Designing a minibinder against human replication factor C subunit 1

The surface covered by the binder was made mostly of loops, bordered by a short stretch of strand and parts of two helices. It belonged to a fragment of human replication factor C subunit 1, the large subunit of the complex that loads the sliding clamp onto DNA.

Target sequence: GSSGSSGKALGSKEIPKGAENCLEGLIFVITGVLESIERDEAKSLIERYGGKVTGNVSKKTNYLVMGRDSGQSKSDKAAALGTKIIDEDGLLNLIRTMPGKKSKYEIAVETE

The starting binder, 70 residues in three helices: NLLMDKMYVRIVRNGVKLIRESKNMTAKQAYDIYDYGEGLADLVETEEAKEELKKLLKRAYRIIREKYRQ

Structure prediction before any mutation:
């Protein structure tokens, strides 16, 4: 039976599966309201993949994840420091595309 | 130090109250107050202040989400 007709839910985004530790060494700050995930969920996702989330933009911050209704203080600081600004889609794409981190033990010695 | 940490907590606590009680505040203004509080949370040194600010900021975020339902 095809009684289960479905309109696809708008704004629904599947969380990508990224490579293990793909965000290792990256520091993020979140501002505003993200489209499909809560701020706490975004923090957990970043930390799951080895990233770090701080409450303030600094010289060490790699990305500012900016959503709707973001305040001015974090975005101004990011612009002043040259911090890369991305949105929720950008964060998810980083997870989707960044290579995994392997053990330092496996740095190739065979390089000529 | 301890005195600065207590002042930061007080500022954030007052920010939560302002967000909750203001009738004319926009979502953008509310998140700006919240973001300022997050910045202060990075400056506190004691674990007690860090934990208190974490609680206050979670409360503020929930209030903003409910108040400005999107």
């Amino acid at each position: 039976g095809s009684s289960g007709s479905s309109g696809k839910a708008l704004g629904s985004k599947e969380i990508p599966k990224g490579a293990e530790n793909c965000l290792e060494g990256l520091i993020f700050v979140i501002t505003g309201v993200l489209e499909s995930i809560e701020r706490d969920e975004a923090k957990s996702l970043i930390e799951r993949y080895g990233g770090k989330v701080t409450g303030n933009v600094s010289k060490k911050t790699n990305y500012l994840v900016m959503g709707r209704d973001s305040g001015q203080s974090k975005s101004d600081k990011a612009a002043a420091l040259g911090t890369k600004i991305i949105d929720e889609d950008g964060l998810l794409n980083l997870i989707r595309t960044m290579p995994g981190k392997k053990s330092k033990y496996e740095i190739a010695v065979e390089t000529e | 130090n301890l005195l600065m940490d207590k002042m930061y907590v007080r500022i954030v606590r007052n920010g939560v109250k302002l967000i909750r009680e203001s009738k004319n505040m926009t979502a953008k203004q509310a998140y700006d107050i919240y973001d300022y509080g997050e910045g202060l949370a990075d400056l506190v040194e004691t674990e007690e202040a860090k934990e208190e600010l974490k609680k206050l900021l979670k409360r503020a975020y929930r209030i903003i989400r409910e108040k400005y339902r999107q």

All structures and binding changes described here came from a computer model that scored predicted interfaces, and none was measured. The starting design had no reliably predicted position on the target. Each candidate was made from the best design so far and compared with it, and every change was to the binder.

Candidate 1. E38->D, in the second helix, gave a predicted loss. The change kept the negative charge and shortened the side chain by one carbon. Neither version could be placed on the target with confidence, so there were no trustworthy contacts to explain the difference. The starting design was retained.

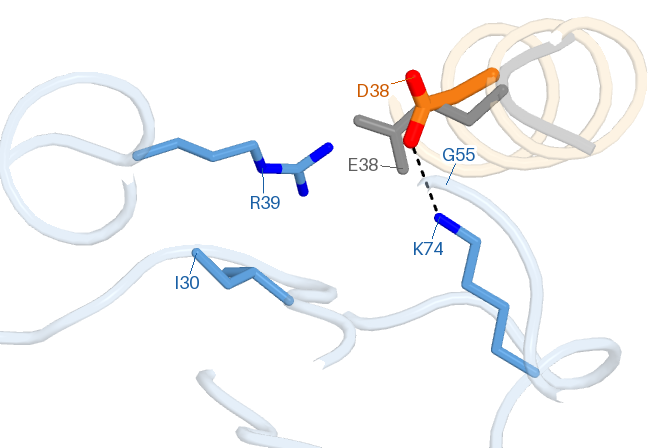
Binder change E38->D near target I30, R39, G55 and K74, with the old side chain in gray, the new one in orange and target residues in blue. The close-ups each come from a single predicted structure, whose polar contacts are dashed; the text follows the consensus of the predictions, so the two can differ.

Candidate 2. A27->G, Y31->M and K58->R together produced a large predicted gain. A well-defined complex now appeared. In the second helix, M31 lay against target G32, D69, S70 and G71, while G27 just grazed target D69. From the third helix, R58 formed a salt bridge with target D40. A flexible methionine may have fitted these glycine-containing loops more easily than a rigid ring, but this candidate could not divide the credit among the changes. All three were carried forward.

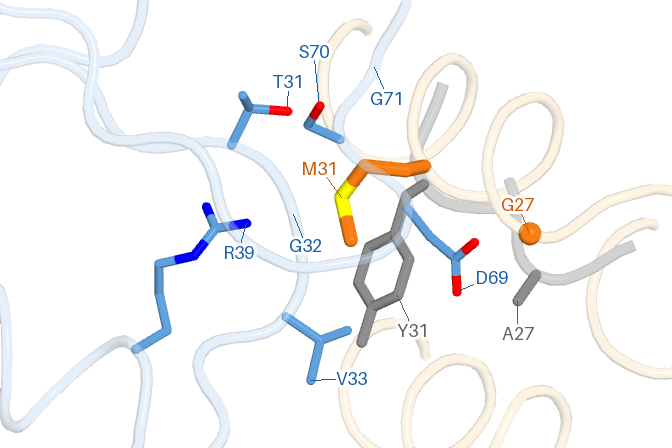
Binder changes Y31->M and A27->G, with target T31, G32, V33, R39, D69, S70 and G71.

Candidate 3. With K28->L and I64->Y, the design was far inferior by the score. In the second helix, K28 had donated a hydrogen bond to the backbone of target S70 and rested against target Q72, whereas I64 in the third helix had only brushed target V33. The variant had no dependable placement. Leucine cannot supply that hydrogen bond, and tyrosine adds bulk, so either could have been responsible. Both were dropped.

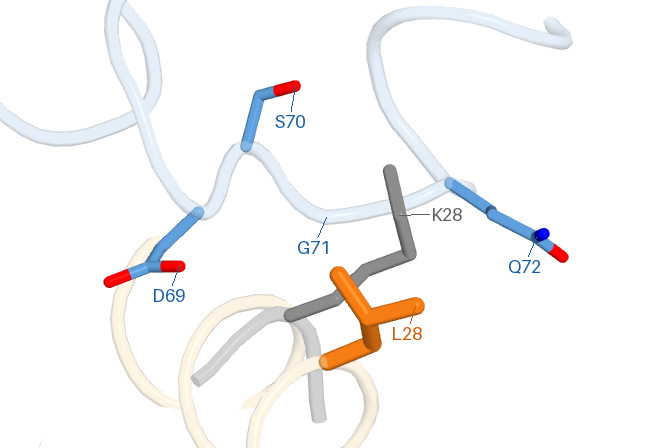
Binder change K28->L beside target D69, S70, G71 and Q72.

Candidate 4. E38->D, this time paired with Y61->E, was predicted to stabilize the complex. The binder's E38 had formed salt bridges with target R39 and K74 and touched target G55. The shorter D38 gave up the G55 contact but added a bridge to target K43. In the third helix, Y61 had leaned on target V33 and R39 and hydrogen-bonded to the backbone of target L34. E61 instead sat against target E38 and R39, bonding to the backbone of R39. The binder's R65 also rearranged, trading a salt bridge with target E38 for hydrogen bonds to the backbone of target L34 and I37. The gain could not be assigned to either change alone, but it showed that a substitution rejected in one setting could be part of an improvement in another. This became the best design so far.

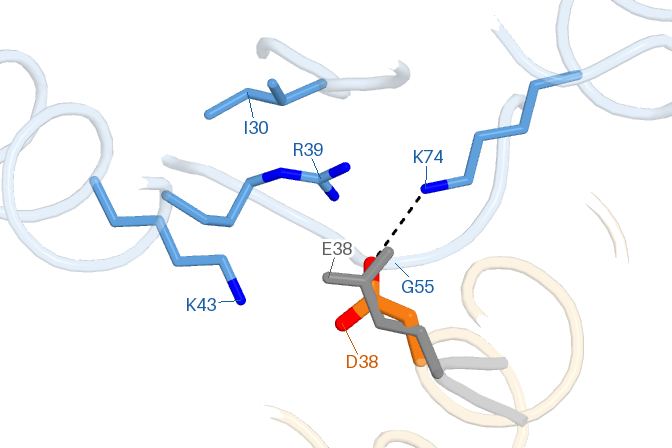
Binder change E38->D, with target I30, R39, K43, G55 and K74.

Candidate 5. A large predicted loss followed D38->L. The aspartate had bridged target R39, K43 and K74, and without it the model could no longer settle on a binding position. Leucine has a similar branched shape but no charge, which suggested that this basic cluster needed a negative partner. D38 stayed.

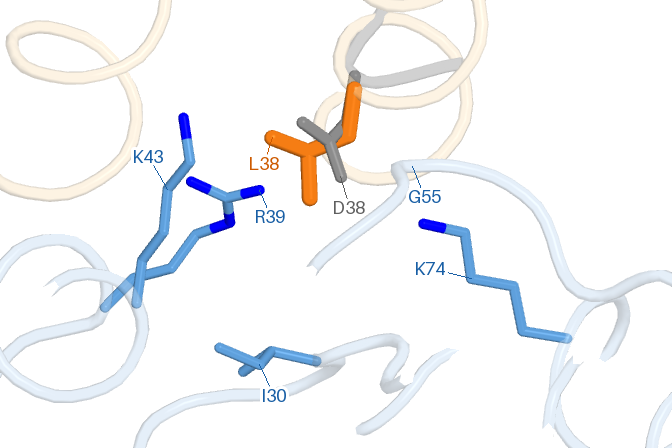
Binder change D38->L among target I30, R39, K43, G55 and K74.

Candidate 6. E48->A left the score essentially unchanged. Neither residue at this third-helix position made a persistent contact with the target, consistent with a site outside the interface. The change was not kept.

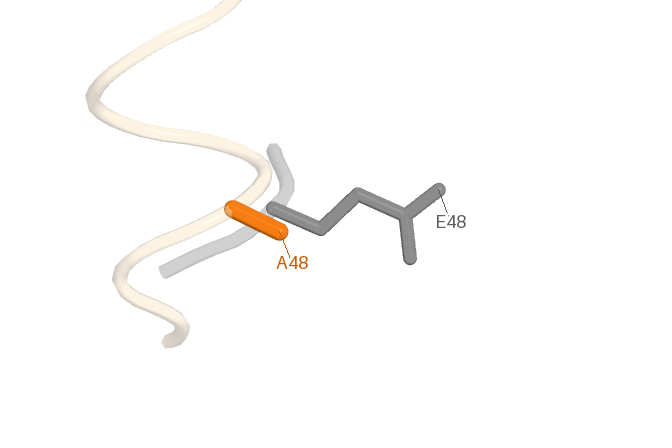
Binder change E48->A, with no target residue close enough to be drawn.

Candidate 7. M31->I, D38->E and R65->T were together predicted to destabilize the complex greatly. I31 still touched target G32 and S70, and it exchanged target G71 for V33 and D69. The binder's E38 kept all three salt bridges and regained target G55. The clearest damage was at binder position 65, where arginine had lain along target V33 and E38 and bonded to the backbone of target L34 and I37, while the short threonine scarcely reached V33. Binder D32 also lost its packing against target Q72, and binder R62 its salt bridge with target E38. Losing the arginine's reach was a plausible cause, though not an isolated one. None of the changes was retained.

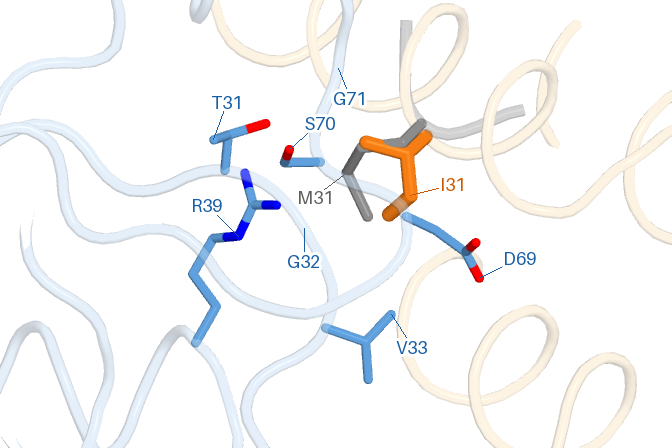
Binder change M31->I, with target T31, G32, V33, R39, D69, S70 and G71.

Candidate 8. D35->Q with K54->H was far inferior by the score. In the second helix, D35 had hydrogen-bonded to target T31 and formed salt bridges with target R39 and K74, also packing against the lysine. K54, in the third helix, had made only glancing contact with target D40. The variant could not be positioned reliably. Glutamine can form hydrogen bonds but not salt bridges, making the lost acid the likelier cause, although the histidine could not be cleared. The pair was discarded.

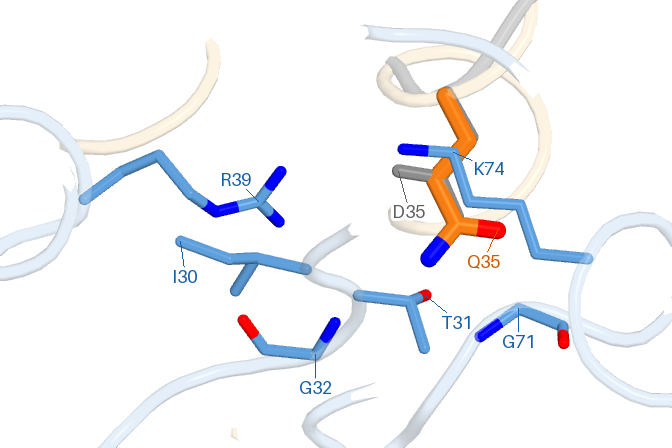
Binder change D35->Q, laid onto the earlier design's pose, with target I30, T31, G32, R39, G71 and K74.

Candidate 9. The combination of G27->D, D32->I and Y68->W brought a large predicted loss. D27 put a negative charge close to target D69, which the glycine had merely skimmed. In the same helix, D32 had nestled against target G71 and Q72 and hydrogen-bonded to the backbone of target Q72 and S73, but I32 held no lasting contact. In the binder's tail, W68 touched target V33 and R68 but lacked the main-chain hydrogen bond that Y68 had made to R68. Binder M31 and Y34 gained packing on target V33, and binder D35 on target T31, while binder D42 lost a hydrogen bond to target N56. The extra packing apparently could not offset the repulsion and lost polar contacts, and the changes were set aside.

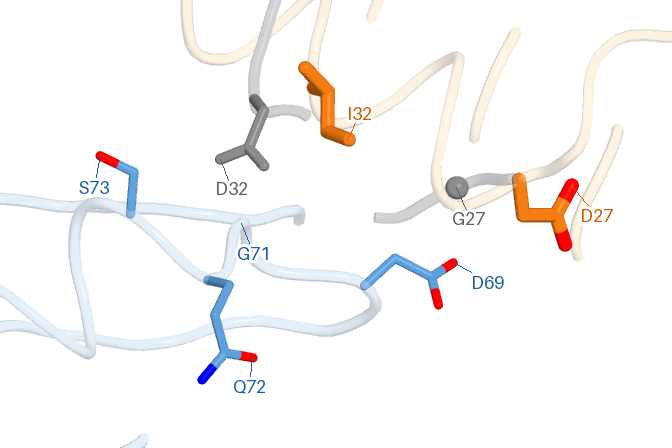
Binder changes D32->I and G27->D near target D69, G71, Q72 and S73.

Candidate 10. Y8->N, in the first helix, was predicted to destabilize the complex. Neither residue touched the target consistently, so the contacts did not explain the result. Asparagine is a poor helix former and may have disturbed the binder's own fold. Y8 was kept.

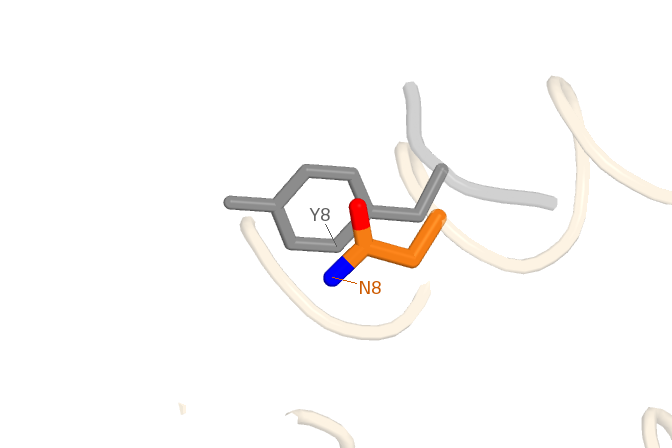
Binder change Y8->N, with no target residue near enough to appear.

Candidate 11. Making M31->Q, Y34->E and G39->Q, all in the second helix, resulted in a large predicted loss. Q31 kept much of the methionine's packing, though not target G71, and added hydrogen bonds to target R39 and the backbone of target G32. E34 preserved the tyrosine's contact with target R39 and added a salt bridge. However, binder G39 had bonded through its own backbone to target N56, whereas Q39 only pressed against it, and binder D42 lost its bond to N56 too. A side chain at the glycine position may have prevented close approach, and the new polar groups may have cost more to strip of water than they returned. None was carried forward.

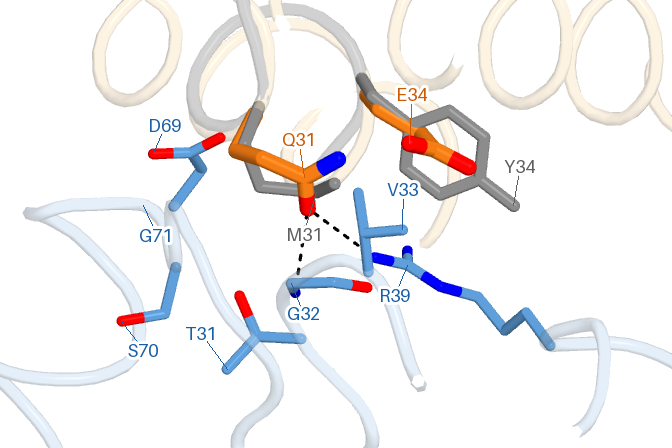
Binder changes M31->Q and Y34->E, with target T31, G32, V33, R39, D69, S70 and G71.

Candidate 12. D32->E, D38->L and R62->E made the design far inferior by the score. No credible binding arrangement remained. The changes lengthened the aspartate that bonded to the backbone of target Q72 and S73, removed the acid facing the basic cluster, and reversed the charge of a third-helix arginine paired with target E38. Since D38->L had already caused a large predicted loss alone, little could be learned about the other two. All were rejected.

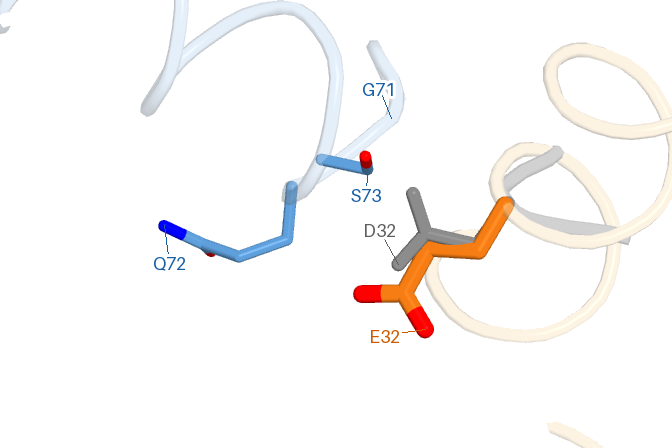
Binder change D32->E, laid onto the earlier design's pose, with target G71, Q72 and S73.

Candidate 13. On its own, R65->H was predicted to destabilize the complex severely. Histidine still touched target V33, but the packing on target E38 and the hydrogen bonds to the backbone of target L34 and I37 disappeared. Binder D32 also lost its bond to the backbone of target S73. As with threonine, the replacement seemed too short to reach the carbonyls that arginine's guanidinium group had engaged. R65 remained.

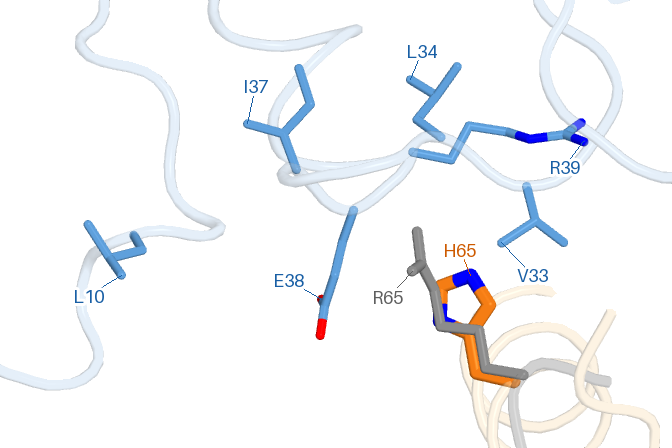
Binder change R65->H, with target L10, V33, L34, I37, E38 and R39.

Candidate 14. R69->P, in the binder's tail, gave a predicted gain. The arginine had made no regular contact, whereas P69 formed a hydrogen bond through its backbone to target R68, and binder R65 gained packing against target L10. Proline may have stiffened the tail and presented its carbonyl to the target, while also removing a positive charge near that arginine. The change was carried into the best design so far.

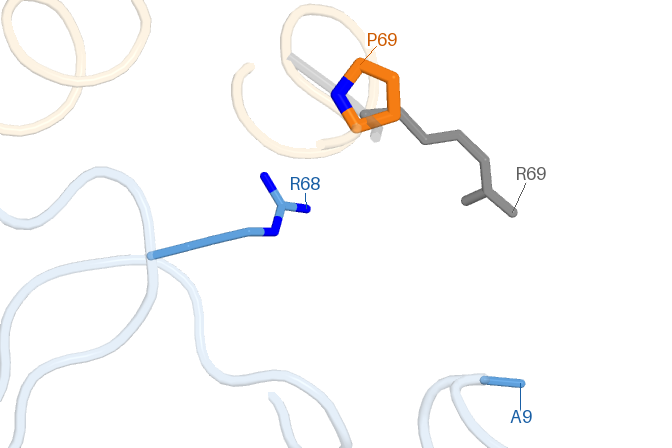
Binder change R69->P near target A9 and R68.

Candidate 15. Restoring the original tyrosine with M31->Y caused a large predicted loss. Methionine had fitted against target G32, D69, S70 and G71, but with tyrosine the binder's placement became uncertain again. This single change supported the idea that methionine had mattered in candidate 2, probably because the site suited a slender, flexible chain better than a bulky ring. M31 was retained.

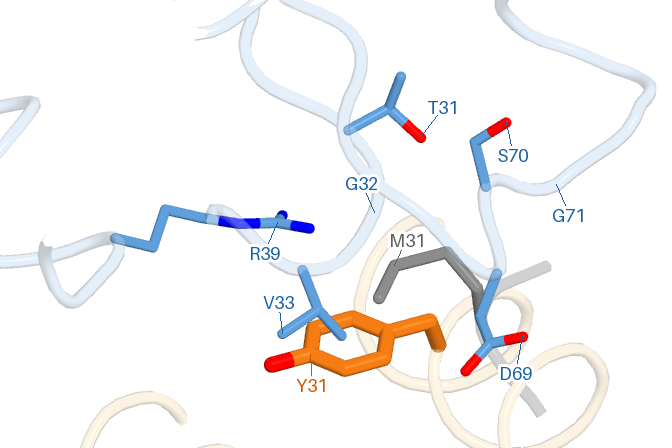
Binder change M31->Y, with target T31, G32, V33, R39, D69, S70 and G71.

Candidate 16. D32->L with E61->K was far inferior by the score. D32 had bonded to the backbone of target Q72 and S73, and E61 to that of target R39, but the variant yielded no convincing complex. Leucine cannot accept side-chain hydrogen bonds, and lysine would bring positive charge near target R39. Either could have accounted for the loss, and neither was kept.

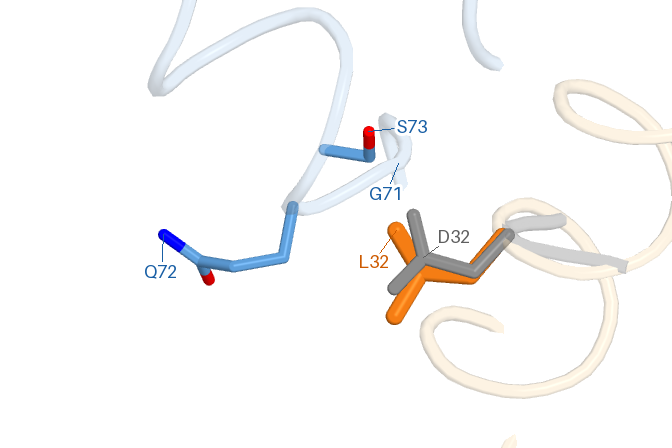
Binder change D32->L, laid onto the earlier design's pose, with target G71, Q72 and S73.

The best design overall was candidate 14, which carried A27->G, Y31->M, E38->D, K58->R, Y61->E and R69->P. It was far superior to the start by the score and had a confidently predicted interface.

Final sequence: NLLMDKMYVRIVRNGVKLIRESKNMTGKQAMDIYDYGDGLADLVETEEAKEELKKLLRRAERIIREKYPQ

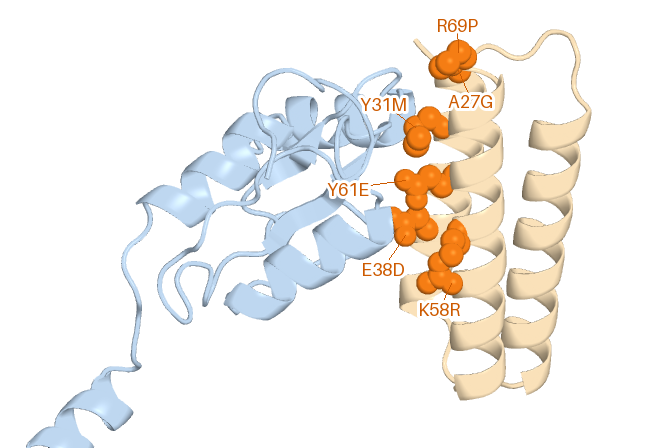
The whole final complex, with the target in pale blue, the binder in pale orange and the side chains that differ from the start as orange spheres.

For this target, the predictions favored a largely polar interface carried by the binder's second and third helices. Single changes gave the firmest support to three binder positions: a flexible methionine at 31 against the target's G32 and D69 to G71, an acid at 38 facing target R39, K43 and K74, and a long arginine at 65 reaching the backbone of target L34 and I37. Proline at binder position 69, beside target R68, also helped.

Contacts and combined changes gave more tentative support to binder K28 and D32 along the backbone of target S70 to S73, D35 at the basic cluster, and Y34 and E61 against target R39. The same held for binder G39 and D42 near target N56, and R58 opposite target D40. The predictions argued against a bulky ring at binder position 31, a hydrophobic residue at 38, a shorter side chain at 65 and asparagine at 8. Less certainly, they disfavored an acid at binder position 27, hydrophobic replacements at 28 or 32, and a large side chain at 39.